The binder covered a patch of helices and loops on a thioredoxin domain-containing protein from *Candidatus* Methanomassiliicoccus intestinalis, where exposed phenylalanines lay among polar and charged side chains. All structures and binding effects described here were computed; none was measured.

Target sequence (possibly a single domain): MSKNLEVGEPVPDFELPEASTDTIRLSDVYSSHTTVLAFYQSDFGMMCTVEFMKLTEMYPQFKDLGVQILGISTNSMFTHAGWKTRIMIPFPLLADFDASVTELYGVLEGDIGYLEGRSKRAIFVINKEGILVYKWVTDNPALEPDYDKILTVCKNMSD

Starting 68-residue minibinder: SEEERIRRMLNIMKKYFRKAKEKGNKRYTRRIRNLLDDFIELVENGFEDEAYDEWEMFLKVVEKFEKQ

Folding the sequences together gives this model.
């Protein structure tokens, strides 16, 4: 399948383990909620922690809009459990341990040696029809997404 | 002791990482490295129960790749 998803296209569906050992299917989420997929390099990572603390701070605003956030990395669900506890993340983290979904979404890191096999930092916003409406991907692990832009995109999806 | 057990687990993981690198299997090497790094993070942050679960996952990965 194409590794380069474009705005206006349907996103590939997937089902991944969550930290509580249940699985979450993407289409079960976006059928009811505008969905923010947040791919990131690693649990406990410094910039990843900055990003996810910010998303946690903003999460009440996303919830007020009926938006769900799903974090995705190639860590196991056990590493997710530790990190969620440490920084009190209130939304699911999905374990893409074999990196198949990360590769499917075109965000697998292959150029930075210590991050090889991890996800690049990326944001995908998916509407209730399963269509990609916003995409941000960075090759620079020190860059953060535009959080205000993400929120604005999600506001535009609400009536 | 628990410290001795963790040290032994780390040494075993490091051994398999070196073996994976010598064999040149990039996918297997990547998985072992990620498991090792994640195990260290869990232990250093006080999540020993999760680290033991990570260790069990390491054993499954090794079993799968070494059977091939």
């Amino acid at each position: 399948m194409s590794k380069n998803l474009e705005v206006g296209e349907p996103v590939p569906d997937f089902e991944l383990p969550e930290a509580s050992t249940d699985t979450i299917r993407l289409s079960d989420v976006y059928s009811s909620h505008t969905t923010v997929l947040a791919f990131y390099q690693s649990d406990f990572g410094m910039m990843c922690t900055v990003e996810f603390m910010k998303l946690t701070e903003m999460y009440p605003q996303f919830k007020d809009l009926g938006v769900q956030i799903l974090g995705i990395s190639t860590n196991s669900m056990f590493t997710h459990a530790g990190w969620k506890t440490r920084i009190m993340i209130p939304f699911p983290l999905l374990a893409d341990f074999d990196a198949s979904v990360t590769e499917l979404y075109g965000v697998l890191e292959g150029d930075i040696g210590y991050l090889e096999g991890r996800s690049k930092r990326a944001i995908f916003v998916i509407n209730k029809e399963g269509i990609l409406v916003y995409k941000w991907v960075t090759d620079n692990p020190a860059l953060e997404p535009d959080y205000d832009k993400i929120l604005t995109v999600c506001k535009n999806m609400s009536d | 002791s628990e410290e001795e057990r963790i040290r032994r687990m780390l040494n075993i993981m490091k051994k398999y990482f070196r073996k994976a690198k010598e064999k040149g299997n990039k996918r297997y090497t990547r998985r072992i490295r990620n498991l090792l790094d994640d195990f260290i993070e869990l232990v250093e942050n006080g999540f020993e129960d999760e680290a033991y679960d990570e260790w069990e996952m390491f054993l499954k990965v090794v079993e799968k790749f070494e059977k091939q």

The binder met this surface with its second and third helices and the loop between them. Each design was made from, and compared with, the best so far, called the incumbent. All substitutions were in the binder, and target residues are identified as such.

## Design 1

Isoleucine in place of Met13 left predicted binding essentially unchanged, and the starting design remained the incumbent. Neither side chain at this first-helix position made steady contact with the target.

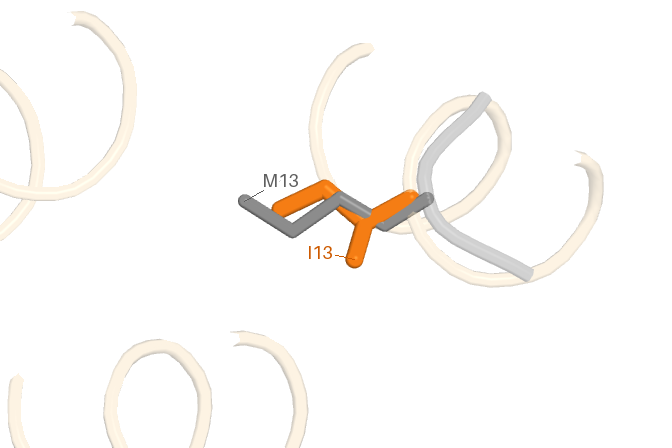
Isoleucine (orange) in place of Met13 (gray), with no target residue, otherwise shown in blue, near enough to draw. These views use one predicted model apiece and draw its polar contacts as dashes; the discussion ignores those that don't recur across predictions.

## Design 2

Methionine in place of Phe47, glutamine in place of Glu50 and threonine in place of Glu54 gave a poorer predicted binder, which was discarded. The Phe47 ring, in the loop, had rested against target Phe44, Gly82, Thr85 and Arg86; methionine kept only Gly82 and Arg86. In the third helix, Gln50 still met target Phe78, but the short Thr54 lost glutamate's hydrogen bonds to target Ser76 and Thr79. Either loss could have mattered.

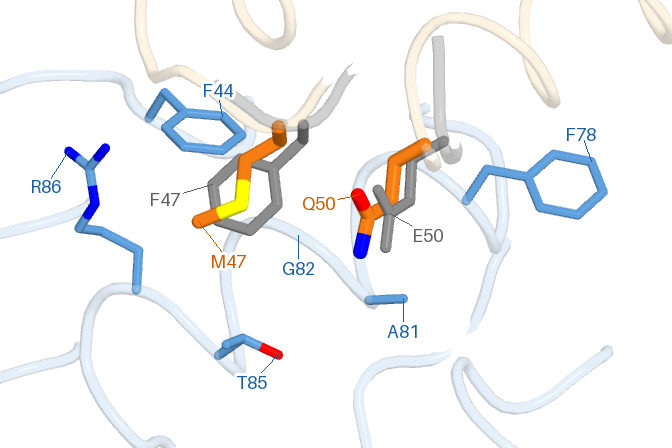
Methionine and glutamine in place of Phe47 and Glu50, near target Phe44, Phe78 and Arg86.

## Design 3

With methionine in place of Arg30, glutamate in place of Asn34 and isoleucine in place of Asp53, the design was a far poorer predicted binder and was dropped. No reliable complex emerged. Previously, Arg30 had lain against target Glu116 and Gly117, Asp53 had touched target Phe78, and Asn34 had hydrogen-bonded to target Arg118. Glutamate might seem suited to an arginine, but complementary charge did not rescue this combination.

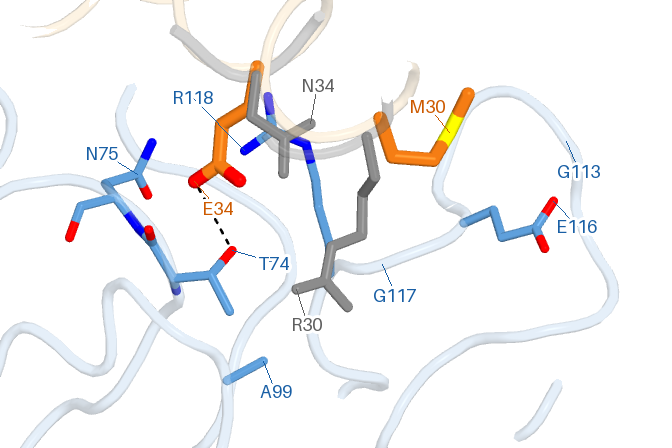
Glutamate and methionine in place of Asn34 and Arg30, near target Glu116 and Arg118.

## Design 4

A far poorer predicted binder came from leucine in place of Arg30, glutamine in place of Arg33 and valine in place of Glu50. Arg33 had hydrogen-bonded to the target backbone at Gly113 and Glu116, whereas glutamine found no steady partner. Leu30 kept target Glu116 but lost Gly117, and Val50 still touched target Phe78. Positive charge was thus removed beside an acidic residue, though the cause of the decline was uncertain. The incumbent stood.

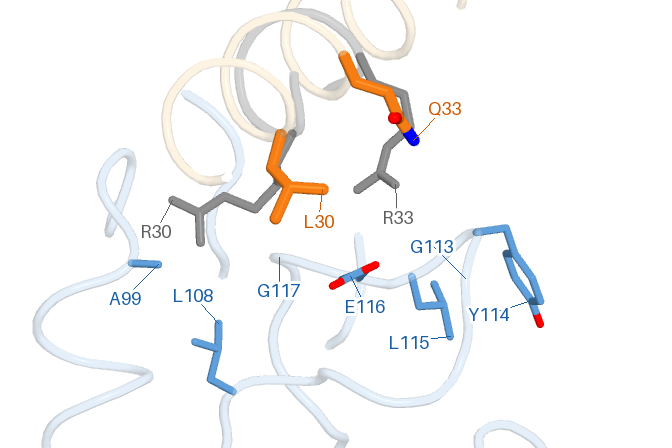
Leucine and glutamine in place of Arg30 and Arg33, near target Gly113 and Glu116.

## Design 5

Phenylalanine in place of Arg30, tyrosine in place of Arg33 and arginine in place of Glu41 made neither a better nor a poorer predicted binder, and were not retained. Phe30 preserved the packing on target Glu116 and Gly117, and Arg41 that on target Phe44. Tyr33 only grazed target Tyr114, while binder Asp37 gained a salt bridge to target Arg118. The two original arginines were evidently replaceable, so their removal alone did not explain design 4.

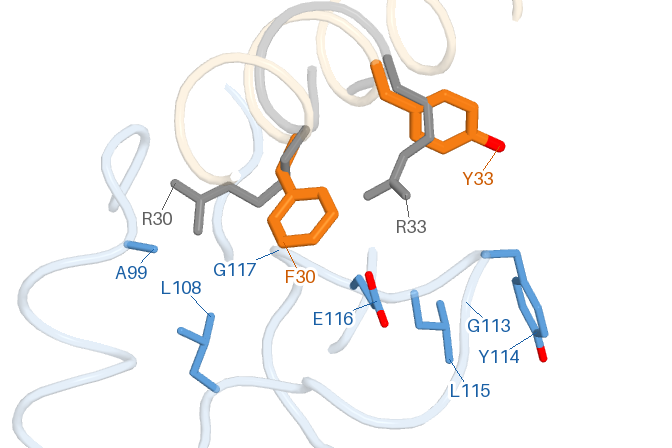
Phenylalanine and tyrosine in place of Arg30 and Arg33, near target Tyr114 and Glu116.

## Design 6

The design with tyrosine in place of Arg30 and tryptophan in place of both Arg33 and Leu42 was a far poorer predicted binder and was rejected. It could not be placed confidently on the target. Since aromatics had just been tolerated at 30 and 33, suspicion fell on position 42, where leucine had fitted against target Phe44 and Thr79 and an indole ring may have lacked room.

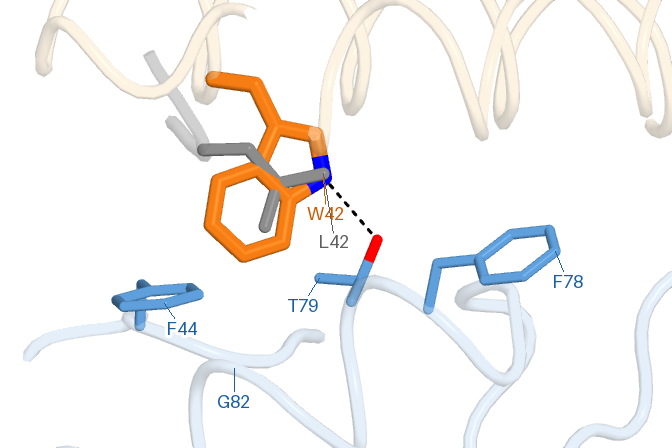
Tryptophan in place of Leu42, near target Phe44, Phe78 and Thr79.

## Design 7

Serine in place of Arg30, tryptophan in place of Asp38 and tyrosine in place of Glu41 produced a far poorer predicted binder, with no dependable binding geometry. Asp38, in the second helix, had hydrogen-bonded to target Asn75, touched Thr79 and formed a salt bridge with Arg118. Tryptophan plausibly crowded this polar site, although its effect was not isolated. Nothing was carried forward.

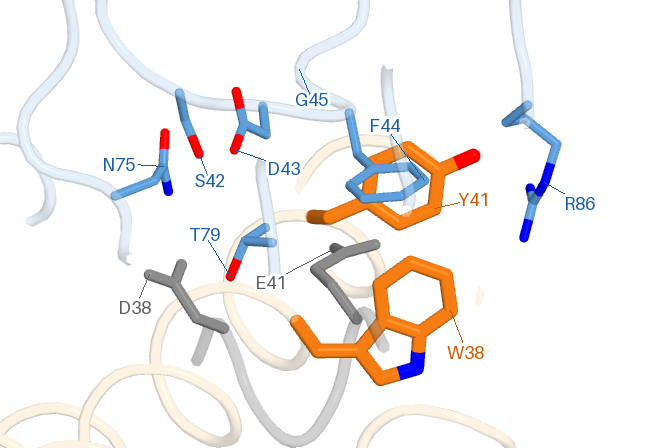
Tryptophan and tyrosine in place of Asp38 and Glu41, near target Phe44, Asn75 and Thr79.

## Design 8

Leucine in place of Arg31 made a better predicted binder, the new incumbent. Arginine had packed against target Phe97 and Asp98 from the second helix. Leucine retained only Phe97, and binder Arg30 slipped off target Glu116. The gain therefore probably reflected the quality of the contact: a compact hydrocarbon can cover an aromatic ring without the cost of partly burying a charge.

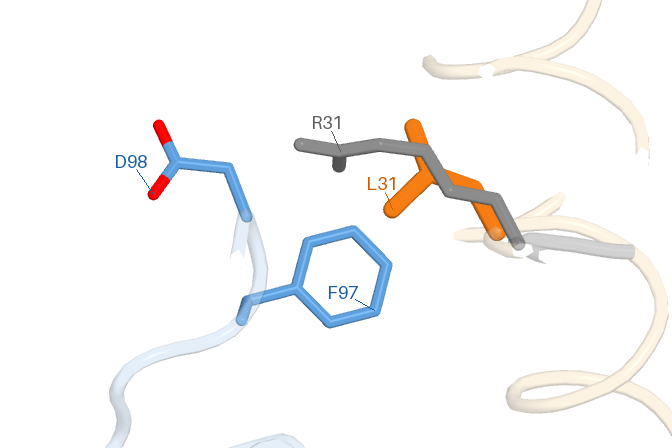
Leucine in place of Arg31, beside target Phe97 and Asp98.

## Design 9

Combining glycine in place of Arg27, isoleucine in place of Leu42 and leucine in place of Phe47 yielded a far poorer predicted binder, and the incumbent was kept. Glycine removed a salt bridge to target Asp98 and may have loosened the second helix. Ile42 no longer reached target Phe44, and Leu47 lost target Thr85 and Arg86. New hydrogen bonds from binder Asp38 evidently did not compensate.

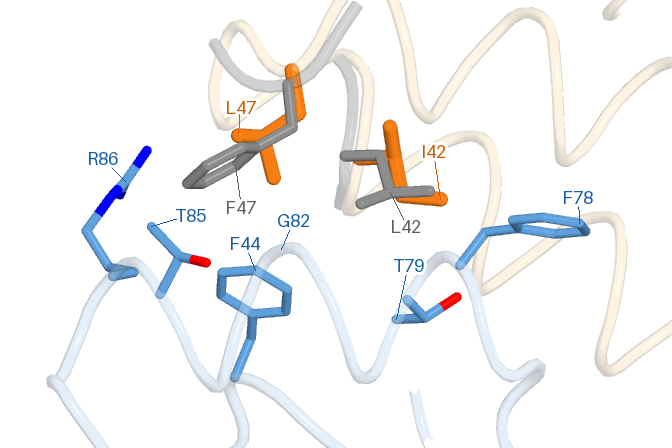
Leucine and isoleucine in place of Phe47 and Leu42, near target Phe44, Thr85 and Arg86.

## Design 10

Valine in place of Leu35, lysine in place of Asp38 and aspartate in place of Glu50 resulted in a far poorer predicted binder, which was set aside. Its position on the target was unresolved. Leu35 and Glu50 had touched target Phe97 and Phe78, respectively, and both were shortened. Lysine also put a positive charge where aspartate had paired with target Arg118, suggesting repulsion.

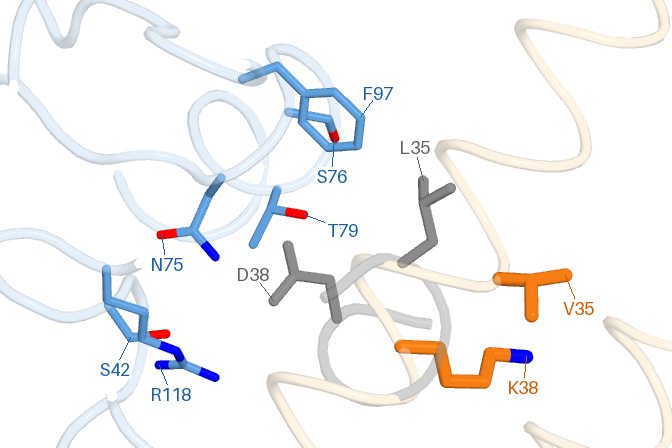
Lysine and valine in place of Asp38 and Leu35, near target Phe97 and Arg118.

## Design 11

With glutamate in place of Asp38, leucine in place of Asn45 and serine in place of Asp53, the result was a poorer predicted binder and was not kept. The longer Glu38 hydrogen-bonded to target Asn75, Ser76 and Thr79 but lost the salt bridge to Arg118. Leu45, late in the second helix, still met target Phe44 but could not reproduce asparagine's hydrogen bond to Arg86. Ser53 stayed against target Phe78. Extra hydrogen bonds at one position did not ensure a gain overall.

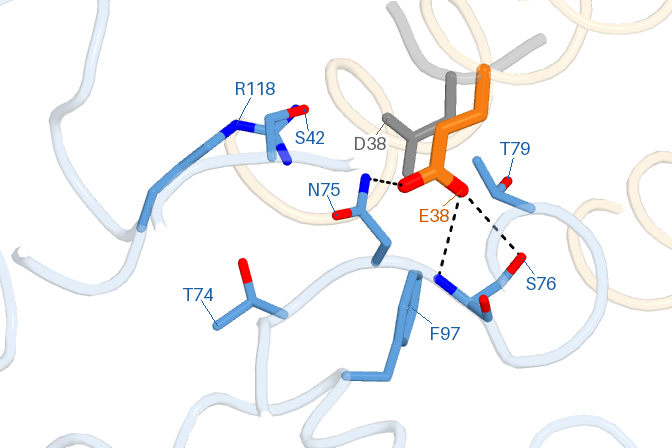
Glutamate in place of Asp38, near target Asn75, Ser76, Thr79 and Arg118.

## Design 12

Glutamate in place of Asp37, asparagine in place of Asp38 and alanine in place of Glu41 gave a better predicted binder, which became the incumbent. Asp37 had scarcely reached target Arg118; the longer glutamate took over the salt bridge from position 38. Neutral Asn38 kept the contacts with target Asn75 and Thr79, while Ala41 largely withdrew from target Phe44. Binder Asn34 also gained a hydrogen bond to the backbone of target Thr74. Separating charge pairing from close polar contact may have helped, but no substitution was tested alone.

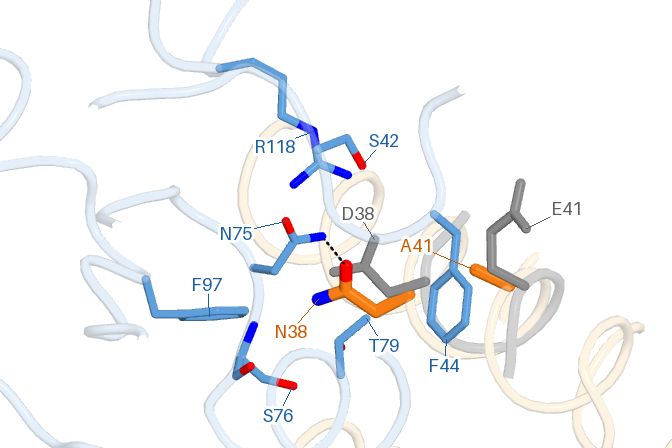
Asparagine and alanine in place of Asp38 and Glu41, near target Phe44, Asn75 and Thr79.

## Design 13

Tyrosine in place of Asn34, glutamine in place of Leu42 and arginine in place of Phe47 made a far poorer predicted binder and were abandoned. No credible complex was obtained. Asn34 had hydrogen-bonded to target Arg118 and to the backbone at Thr74 and Phe97, a network tyrosine was unlikely to fit. The other substitutions made nonpolar contact residues polar, one bringing positive charge near target Arg86.

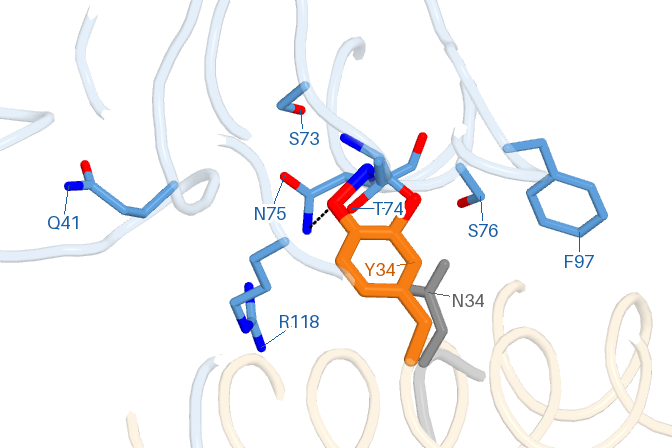
Tyrosine in place of Asn34, near target Thr74, Phe97 and Arg118.

## Design 14

Predicted binding was about the same with leucine in place of Met57, so methionine stayed. Both side chains reached from the third helix to target Phe78 and Phe97, suggesting that either hydrophobic shape sufficed.

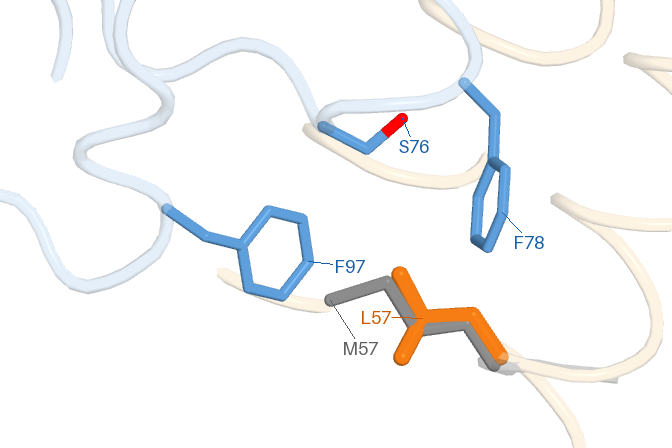
Leucine in place of Met57, near target Phe78 and Phe97.

## Design 15

A better predicted binder resulted from serine in place of Leu35, leucine in place of Glu50 and lysine in place of Asp53, and it replaced the incumbent. Leu50 kept the contact with target Phe78 and extended it to Ala81. Lys53 also lay against that ring, which may have preferred hydrocarbon chains to the earlier carboxylates. Ser35 gave up most of leucine's contact with target Phe97, so it may simply have been carried along.

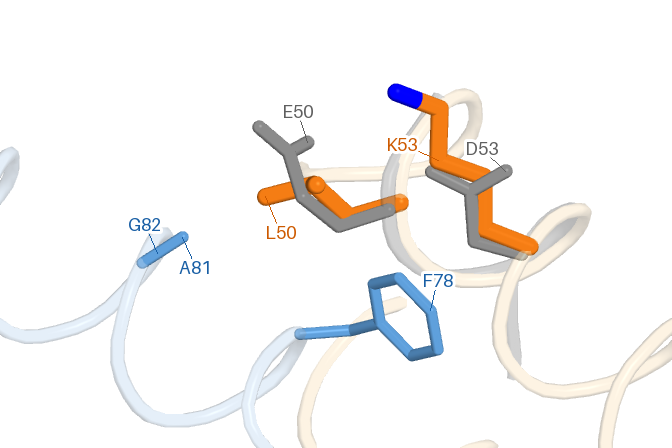
Leucine and lysine in place of Glu50 and Asp53, near target Phe78 and Ala81.

## Design 16

The design with isoleucine in place of Arg33, glutamine in place of Ala41 and histidine in place of Phe47 was a poorer predicted binder and was discarded. Arg33 had by then been only marginally engaged, and isoleucine made no steady contact. Gln41 gained hydrogen bonds to target Ser42, Asp43 and Asn75. His47, however, lost target Thr85 and Arg86, and this smaller, more polar ring was the likeliest liability.

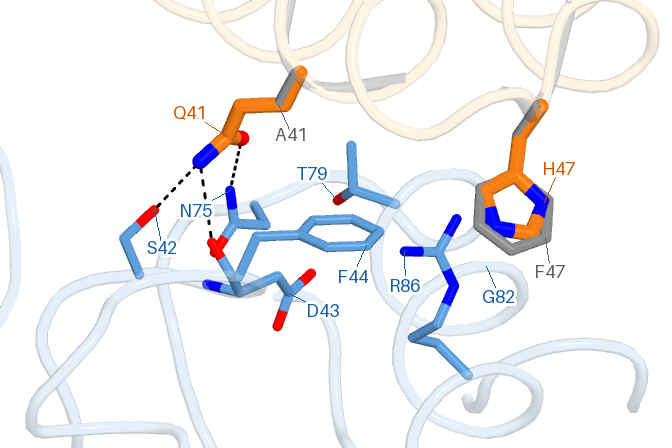
Histidine and glutamine in place of Phe47 and Ala41, near target Phe44, Asn75 and Arg86.

## Design 17

Tyrosine in place of Asn38, tryptophan in place of Ala41 and phenylalanine in place of Glu54 produced a far poorer predicted binder, and the incumbent stood. The modelled placement was unreliable. Asn38 and Glu54 had hydrogen-bonded to target Asn75 and Ser76, respectively, and three added aromatics probably overfilled this closely fitted region.

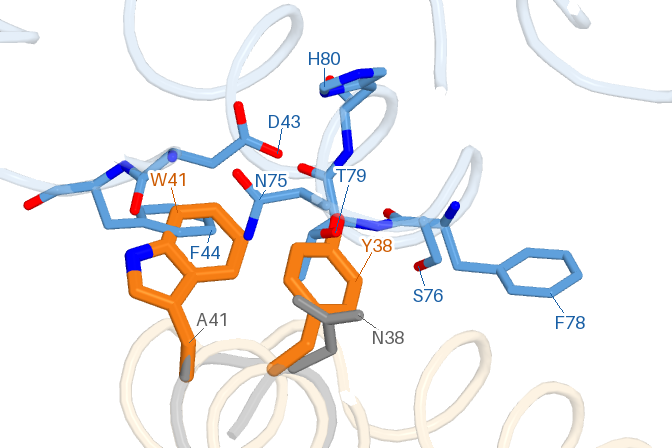
Tyrosine and tryptophan in place of Asn38 and Ala41, laid onto the incumbent's pose near target Phe44, Asn75 and Thr79.

## Design 18

Aspartate in place of Asn25, tyrosine in place of Trp55 and leucine in place of Met57 gave a comparable predicted binder and were not adopted. Positions 25, in a loop, and 55, in the third helix, had no steady target contact before or after. Leu57 again matched methionine's packing on target Phe78 and Phe97.

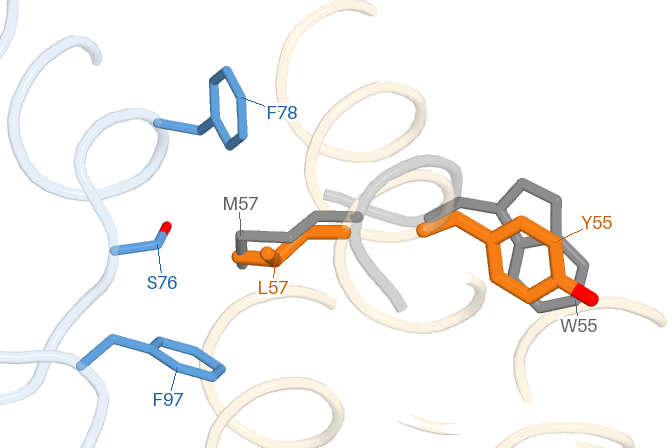
Leucine and tyrosine in place of Met57 and Trp55, near target Phe78 and Phe97.

## What the predictions favored

Design 15 was the best overall, a far better predicted binder than the start, with a confidently modelled interface. It carried Leu31, Ser35, Glu37, Asn38, Ala41, Leu50 and Lys53 as substitutions.

Final sequence: SEEERIRRMLNIMKKYFRKAKEKGNKRYTRLIRNSLENFIALVENGFEDLAYKEWEMFLKVVEKFEKQ

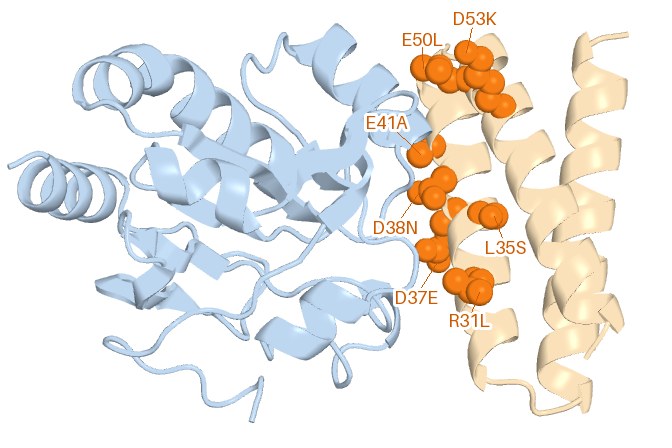
The final complex, with the target pale blue, the binder pale orange and side chains differing from the start as orange spheres.

The predictions favored nonpolar cover for the target's phenylalanines. Binder Leu31, the only gain isolated by a single substitution, met target Phe97. Binder Leu42, Leu50 and Lys53 lay against target Phe78, and methionine or leucine at 57 spanned both rings. Binder Phe47 reached from target Phe44 to Arg86. Every design replacing Leu42 or Phe47 fared worse, though always with other changes present.

Between these patches, the predictions favored well-fitted polar groups. Binder Asn34 bonded to the target backbone, Asn38 to target Asn75, Asn45 to target Arg86 and Glu54 to target Ser76, while binder Glu37 paired with target Arg118. Within the limits of combined substitutions, they argued against large aromatics at 34, 38, 42 and 54, positive charge at 38, and smaller or more polar side chains at 47.